Mutations in a nanobody designed against an S24 family peptidase

The target was an S24 family peptidase from Staphylococcaceae, possibly a single domain of the full protein. Its binding site combined a largely hydrophobic helical patch with a strand edge and neighbouring polar loops. The structures and all effects on binding described here came from computational prediction and are plausible estimates, not measurements.

Target sequence: MTSLDEYRRKTTVKRVHAAAAGLIGEELFDDLLEEEIEFYEDEVPNGTDFCVLVNGDSMEPTIREGTYAFFKEVHEINDGGIALVTLDGAAFIKRVDKYYDHIELISINPKYDSITVSSYNQFKVIGKLVM

Starting nanobody (VHH) sequence: QVQLVESGGGSVQAGGSLRLSCAASGTGFIIIAMGWFRQAPGKEREGVAALTADGSNIYYADSVKGRFTVSLDNAKNTVYLQMNSLKPEDTALYYCAAIVLAYLGRGEGSEKGYWGQGTQVTVSA

Predicted structure:
Amino acid sequence: MTSLDEYRRKTTVKRVHAAAAGLIGEELFDDLLEEEIEFYEDEVPNGTDFCVLVNGDSMEPTIREGTYAFFKEVHEINDGGIALVTLDGAAFIKRVDKYYDHIELISINPKYDSITVSSYNQFKVIGKLVM
Amino acid sequence: QVQLVESGGGSVQAGGSLRLSCAASGTGFIIIAMGWFRQAPGKEREGVAALTADGSNIYYADSVKGRFTVSLDNAKNTVYLQMNSLKPEDTALYYCAAIVLAYLGRGEGSEKGYWGQGTQVTVSA
Repeated sequence: MTSLDEYRRKTTVKRVHAAAAGLIGEELFDDLLEEEIEFYEDEVPNGTDFCVLVNGDSMEPTIREGTYAFFKEVHEINDGGIALVTLDGAAFIKRVDKYYDHIELISINPKYDSITVSSYNQFKVIGKLVM
Repeated sequence: QVQLVESGGGSVQAGGSLRLSCAASGTGFIIIAMGWFRQAPGKEREGVAALTADGSNIYYADSVKGRFTVSLDNAKNTVYLQMNSLKPEDTALYYCAAIVLAYLGRGEGSEKGYWGQGTQVTVSA
């Protein structure tokens, strides 16, 4: 009798690092850090293009530290959407709240303050969270 | 904050050797990968050599394979480039680059990229 896990199909998902966010020279670090992470297919949300390893607790309880979060590649996000973004050379997973004249990057964990993004900042959306 | 501090550049005759160093300094970070790029006047920047901190991957440009060796001392957060059998074609401004996991002092970890300011390597015929 084989275990139920033996019948589950597996797939791989590309793990993204800061190089995919365009922080460093595009091809070298992208190729060097290109990593395929194996998952059971039923663990991977539909529409997934890549995953990241979550570092930090700022999006808890929605996204737990030390787990993989899954993303669809997009260059824009709707107001209130949770995205992988870059801000001035750093990559974050945050809720993106859009205002008339600025953006607020919100940590779901209430012990952390929001980050204000203005036209002075270098800001990019890399992907939207899929669950 | 992380700062990349480069050293070891200079002038040497063809066939000679140089050793570049780049130390990542600061607090609250872990190196994910480090490497070396170079840019000669009038040319696009190119990757030279890089490696992951966990030792899983190493990259060398074809033009430097067998002559250059990249290494990383995780205890010192320092990447090295040993350049042997140098050729005039190796003349360039060499940049250190790093991908790190940095903690921003707010209980957050973030992947971040840093560049050094560059160090000149000049190889005369």

Initially, the binder's framework and all three CDRs gathered around target Leu28, Phe29, Leu32 and Leu33. CDR3 also ran along the strand bearing target Ala90 to Phe92. Each design was made from, and compared with, the best one so far, termed the current lead. All mutations were in the binder.

The first design carried Gly109→Gln in CDR3, where the glycine shared a backbone hydrogen bond with target Asn55. The predicted effect on binding, judged against the starting nanobody, was an improvement, and the mutation was kept. Glutamine lost that bond and only grazed target Asn55 and Gly56, but binder Glu108 gained a hydrogen bond to target Ser58, suggesting an indirect benefit.

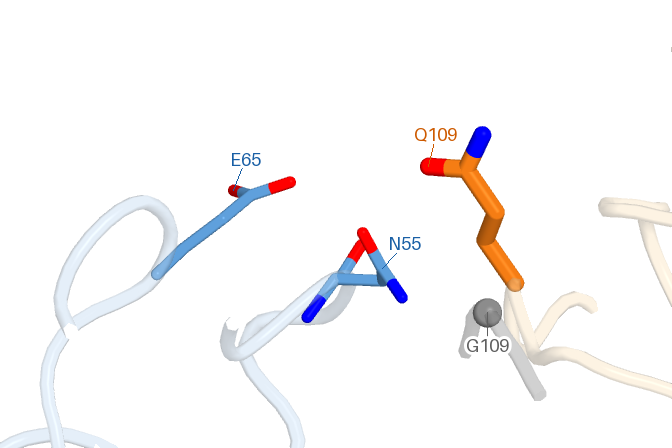
Gly109→Gln near target Asn55 and Glu65, with the old residue in gray, the new one in orange and target residues in blue. Each close-up shows one of several predicted models, with close polar atoms joined by dashes; the text follows the consensus of the predictions, so the two can differ.

Lys112→Phe replaced a CDR3 residue that rested against target Ala90. Computed binding came out weaker than for the current lead. Phenylalanine met the same alanine, so the contacts did not explain the loss.

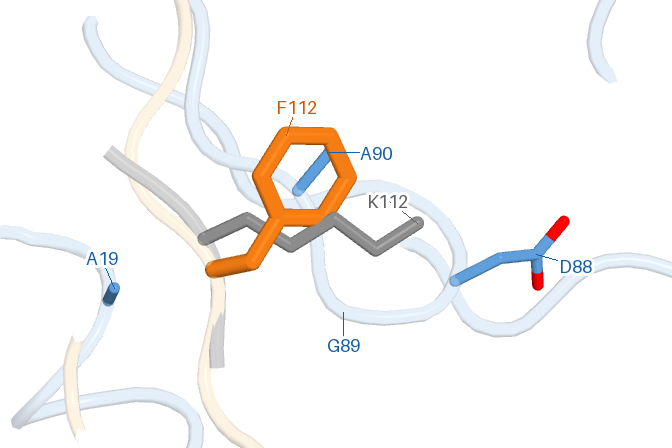
Lys112→Phe with target Ala19, Asp88, Gly89 and Ala90.

Ile32→Ser in CDR1 was paired with Glu111→Met in CDR3. The isoleucine lay against target His17 and Leu33, while the glutamate hydrogen-bonded to that histidine and, through its backbone, to target Ala91. Relative to the current lead, the pair made a poorer predicted binder. Serine only brushed the histidine, and methionine kept just the backbone bond. Lost nonpolar contact, lost hydrogen bonding or accompanying shifts in CDR2 could each have contributed.

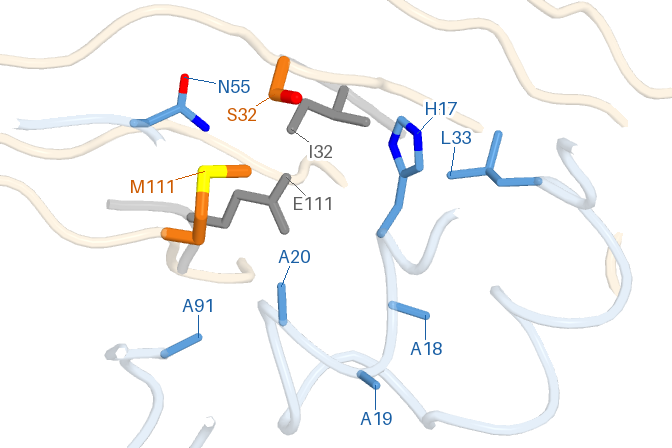
Ile32→Ser and Glu111→Met with target residues including His17, Leu33 and Ala91.

Ile99→Tyr and Glu111→Ile altered a CDR3 residue seated against target Ala19, Ala20 and Phe29, along with the glutamate bonded to target His17. In the model, this variant looked like a far worse binder than the current lead. Tyrosine kept target Phe29 but shifted toward His17 and Ala18, and the new isoleucine touched the histidine without a hydrogen bond. Crowding by the ring and loss of that bond were both plausible causes.

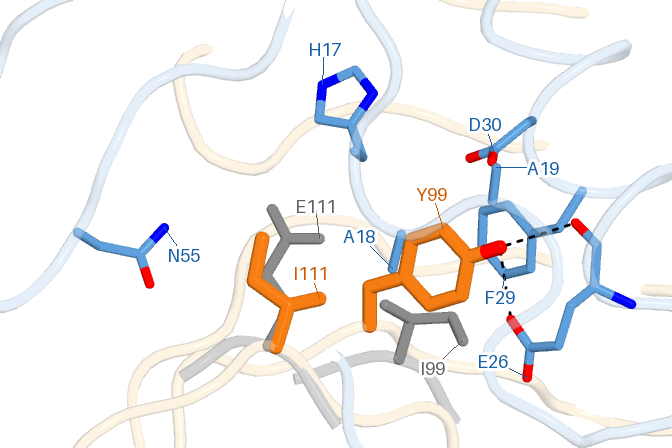
Ile99→Tyr and Glu111→Ile with target residues including His17, Ala18 and Phe29.

Ile99→Leu changed only the branching of the side chain facing target Ala19, Ala20 and Phe29. The variant was predicted to bind about as well as the current lead and was not adopted. Leucine preserved those contacts and added target His17, apparently filling the space comparably.

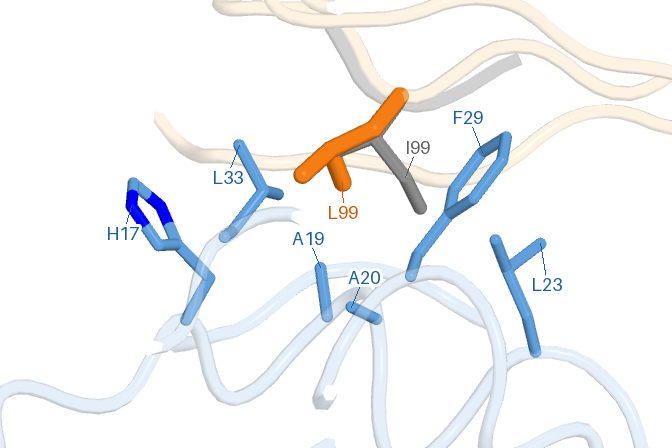
Ile99→Leu with target residues including His17, Ala19, Ala20 and Phe29.

Gln109→Lys and Tyr114→Leu were combined in CDR3. The glutamine skimmed target Asn55 and Gly56, and the tyrosine had no consistent partner. Modelled engagement with the target intensified, and this design became the current lead. Lysine lay along target Asn55, hydrogen-bonded to its backbone and formed a salt bridge with target Glu65, whereas leucine scarcely reached target Leu23. The long, positively charged lysine seemed the likelier contributor, although neither mutation was tested alone.

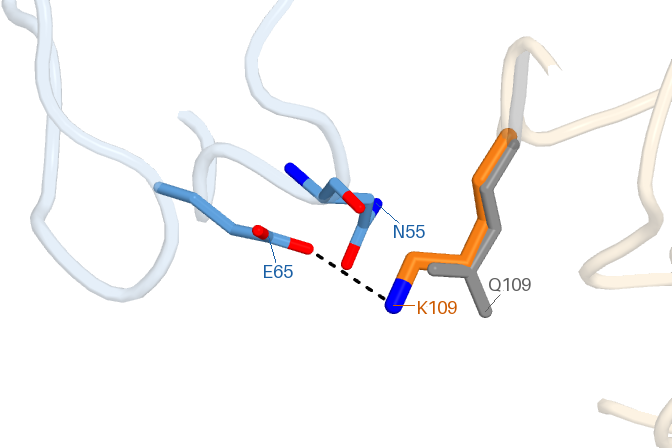
Gln109→Lys with target Asn55 and Glu65.

Asn57→Arg in CDR2 came with Arg106→Ser and Lys112→Val in CDR3. The asparagine hydrogen-bonded to the backbone of target Leu32, the original arginine lightly touched target Tyr112, Asp113 and Ile115, and the lysine met target Ala90. Judged against the current lead, the predicted effect was an improvement, and all three were carried forward. Binder Arg57 bonded to the backbones of both target Leu32 and Glu34, serine grazed target Tyr112, and valine retained the alanine contact. Binder Glu111 also gained a hydrogen bond to the backbone of target Ala18. The longer reach at position 57 may have helped, but its share could not be isolated.

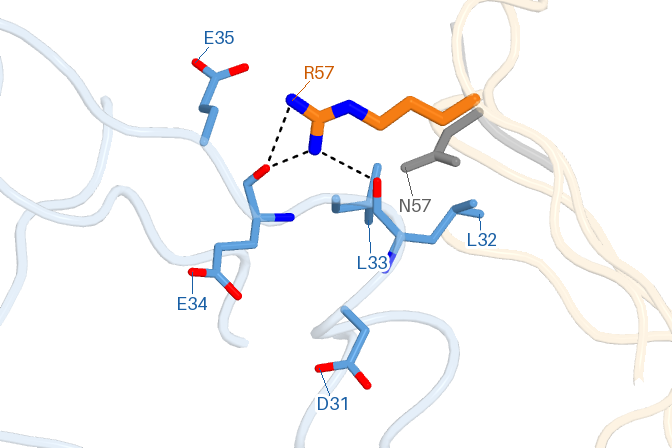
Asn57→Arg beside target Asp31 through Glu35.

The next design combined Tyr59→Val, Ser106→Tyr and Gly107→Gln. The CDR2 tyrosine leaned on target Leu28, and both CDR3 residues made glancing contact with target Tyr112. Predicted binding came out weaker than for the current lead. Valine contacted target Leu28 and Leu32 and glutamine met target Tyr112, but the new tyrosine found no steady partner. Binder Ile32 and Ile99 lost target Leu33, and binder Ser110 lost its hydrogen bond to target Ala91, which perhaps outweighed the local gains.

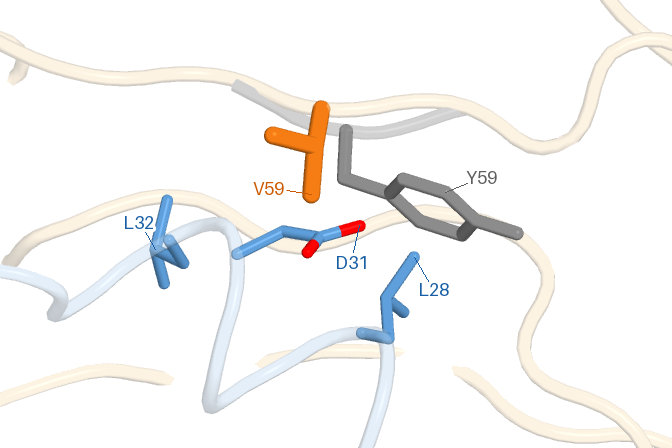
Tyr59→Val with target Leu28, Asp31 and Leu32.

Ile32→Leu reshaped the CDR1 side chain lying against target His17 and Leu33. It made an essentially equivalent binder in the prediction, and the current lead stayed. Leucine touched both residues more lightly, suggesting that a snug fit here was not essential.

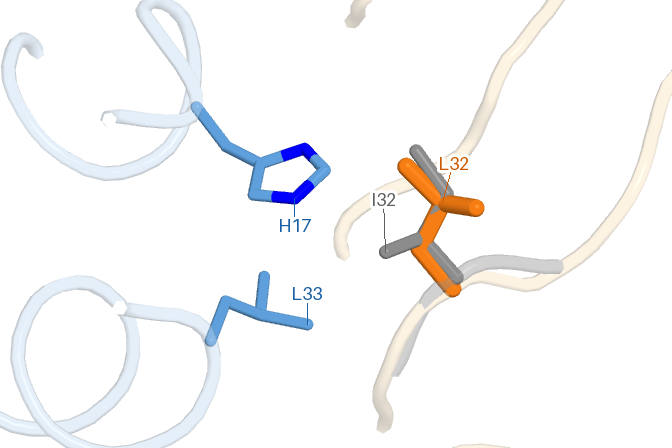
Ile32→Leu with target His17 and Leu33.

Ile99→Val shortened a side chain that by then contacted target Ala19, Ala20, Leu23, Phe29 and Leu33. The modelled variant looked neither better nor worse than the current lead and was set aside. Valine still reached target Ala20, Phe29 and Leu33, which apparently sufficed.

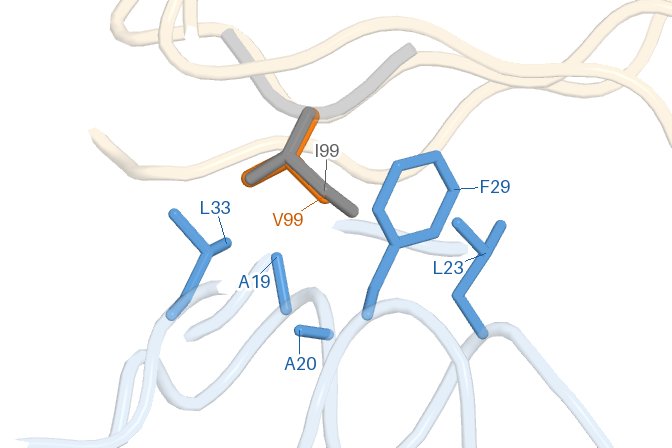
Ile99→Val with target Ala19, Ala20, Leu23, Phe29 and Leu33.

Arg57→Ile was tested with Glu108→Ile. The arginine bonded to the target backbone at Leu32 and Glu34, and the CDR3 glutamate formed a hydrogen bond with target Ser58 and a salt bridge with target Lys94. The variant was predicted to bind far worse than the current lead. Binder Ile57 made no lasting contact, and Ile108 kept only nonpolar contact with target Phe92 and Tyr112. Hydrocarbon side chains could not replace the polar bonds, a likely cause at either or both positions.

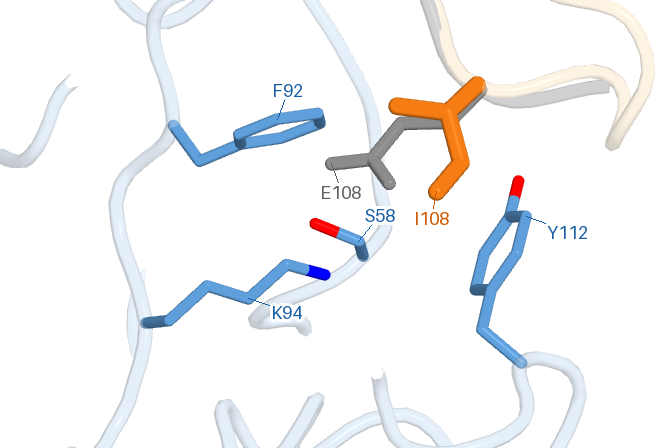
Glu108→Ile with target Ser58, Phe92, Lys94 and Tyr112.

Ser106→Asn changed a residue in faint contact with target Tyr112. Computed engagement remained steady, leaving the current lead in place. Asparagine made similarly slight contact, consistent with a position on the rim of the interface.

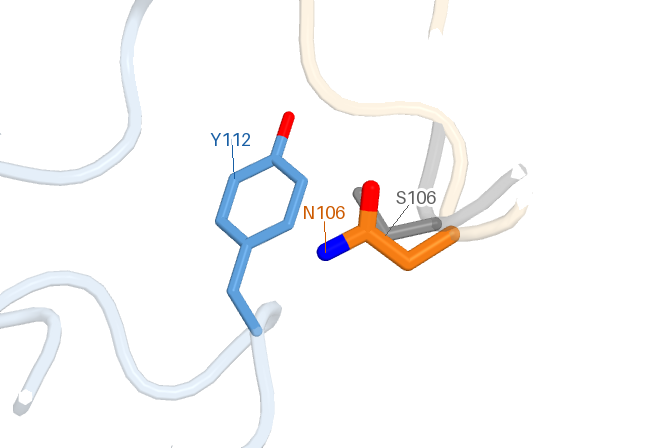
Ser106→Asn beside target Tyr112.

Leu51→Ile altered a CDR2 residue that just reached target Leu32. Its predicted effect against the current lead was neutral, and it was not retained. Isoleucine was equally peripheral, and a lost contact between binder Trp115 and target Glu26 seemed to cost little.

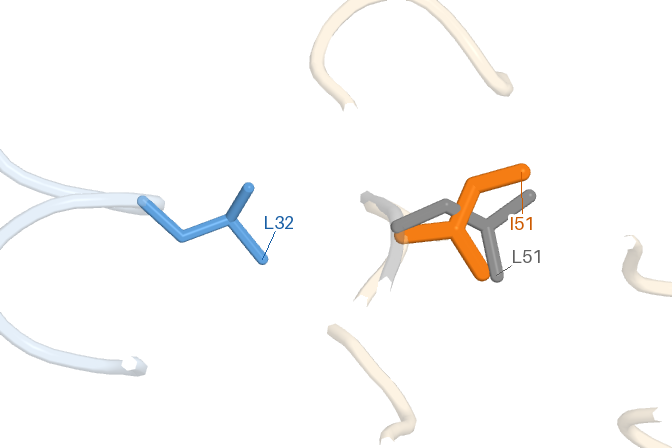
Leu51→Ile beside target Leu32.

Ile99→Trp, Leu101→Asn and Gly113→Asp were introduced together in CDR3. The isoleucine occupied the hydrophobic patch around target Phe29, the leucine touched target Asn55, and the glycine shared a backbone hydrogen bond with target Gly89. Modelled binding came out far weaker than for the current lead. Tryptophan and aspartate kept their predecessors' partners, and asparagine hydrogen-bonded to target Asn55. However, binder Ile32 and Ala33 lost target Leu33, and Ala33 also lost target Phe29. The bulky indole may have displaced CDR1, although the other mutations could have contributed.

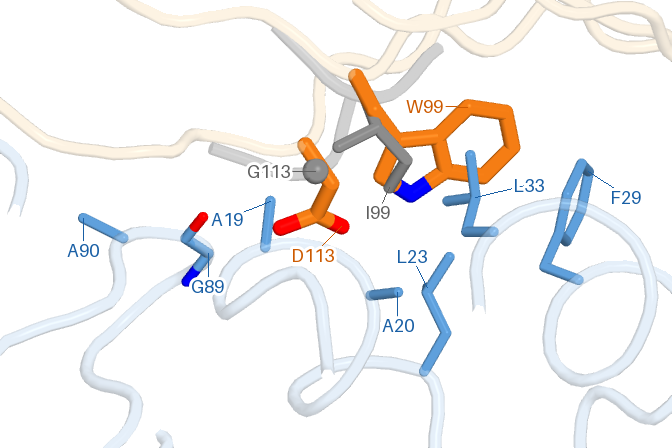
Ile99→Trp and Gly113→Asp with target residues including Phe29, Leu33 and Gly89.

Ser106→Asp placed a negative charge where serine skirted target Tyr112. The result was a predicted equivalent of the current lead, which was unchanged. Aspartate likewise only brushed the tyrosine, so its charge probably mattered little.

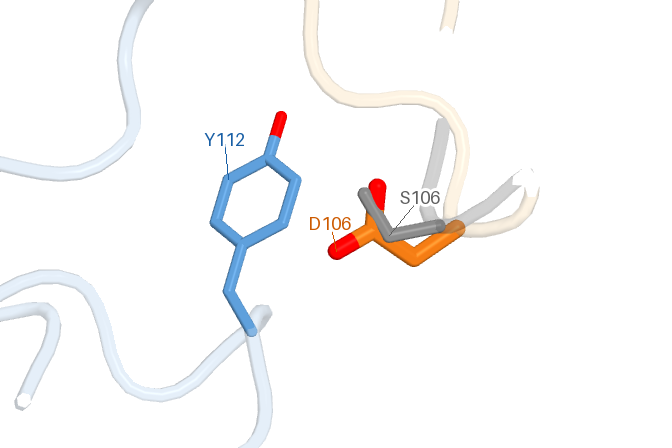
Ser106→Asp beside target Tyr112.

Thr52→Asp in CDR2 and Leu104→Asp in CDR3 replaced residues resting on target Leu32 and Phe92, respectively. In the prediction, this variant looked like a far worse binder than the current lead. Both contacts became marginal, while binder Ile32 lost target Leu33 and binder Ile99 lost target Phe29. Carboxylates are costly to strip of water against hydrophobic surfaces, which may have penalized either mutation or both.

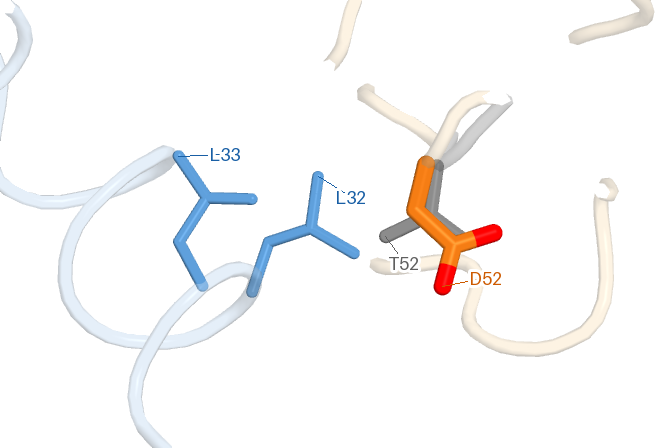
Thr52→Asp with target Leu32 and Leu33.

The best design overall was the seventh, which differed from the start by Asn57→Arg, Arg106→Ser, Gly109→Lys, Lys112→Val and Tyr114→Leu. It was predicted to bind far better than the starting nanobody, with a confidently modelled interface.

Final sequence: QVQLVESGGGSVQAGGSLRLSCAASGTGFIIIAMGWFRQAPGKEREGVAALTADGSRIYYADSVKGRFTVSLDNAKNTVYLQMNSLKPEDTALYYCAAIVLAYLGSGEKSEVGLWGQGTQVTVSA

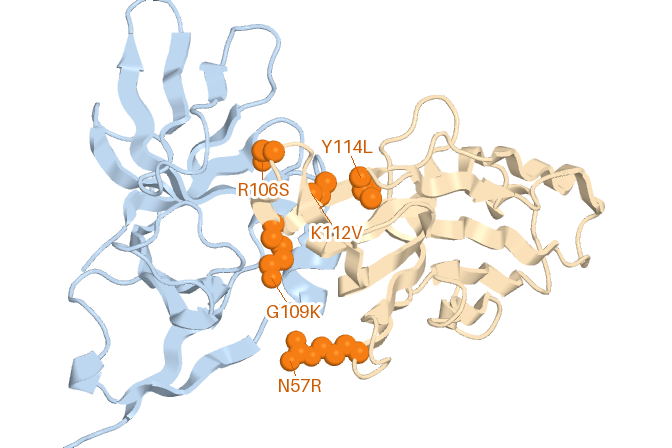
The final complex, with the target in pale blue, the binder in pale orange and side chains that differ from the start as orange spheres.

Overall, the predictions favored largely nonpolar cover for target Leu28, Phe29, Leu32 and Leu33, supplied by binder Ile32, Ala33, Phe37, Thr52, Tyr59 and Ile99, with binder Leu104 covering target Phe92. Position 99 accepted isoleucine, leucine or valine. Around this core, the favored designs had matched polar partners: binder Arg57 for the target backbone at Leu32 and Glu34, binder Glu108 for target Ser58 and Lys94, binder Lys109 for target Asn55 and Glu65, and binder Glu111 for target His17. Backbone hydrogen bonds held CDR3 against target Gly89 and Ala91, while binder position 106 tolerated several small polar residues.

The predictions disfavored phenylalanine at binder position 112. On the less direct evidence of combined mutations, they also argued against large aromatics at 99, acidic residues at 52 and 104, nonpolar replacements at 57, 108 and 111, and changes that drew the binder away from the target's helical patch.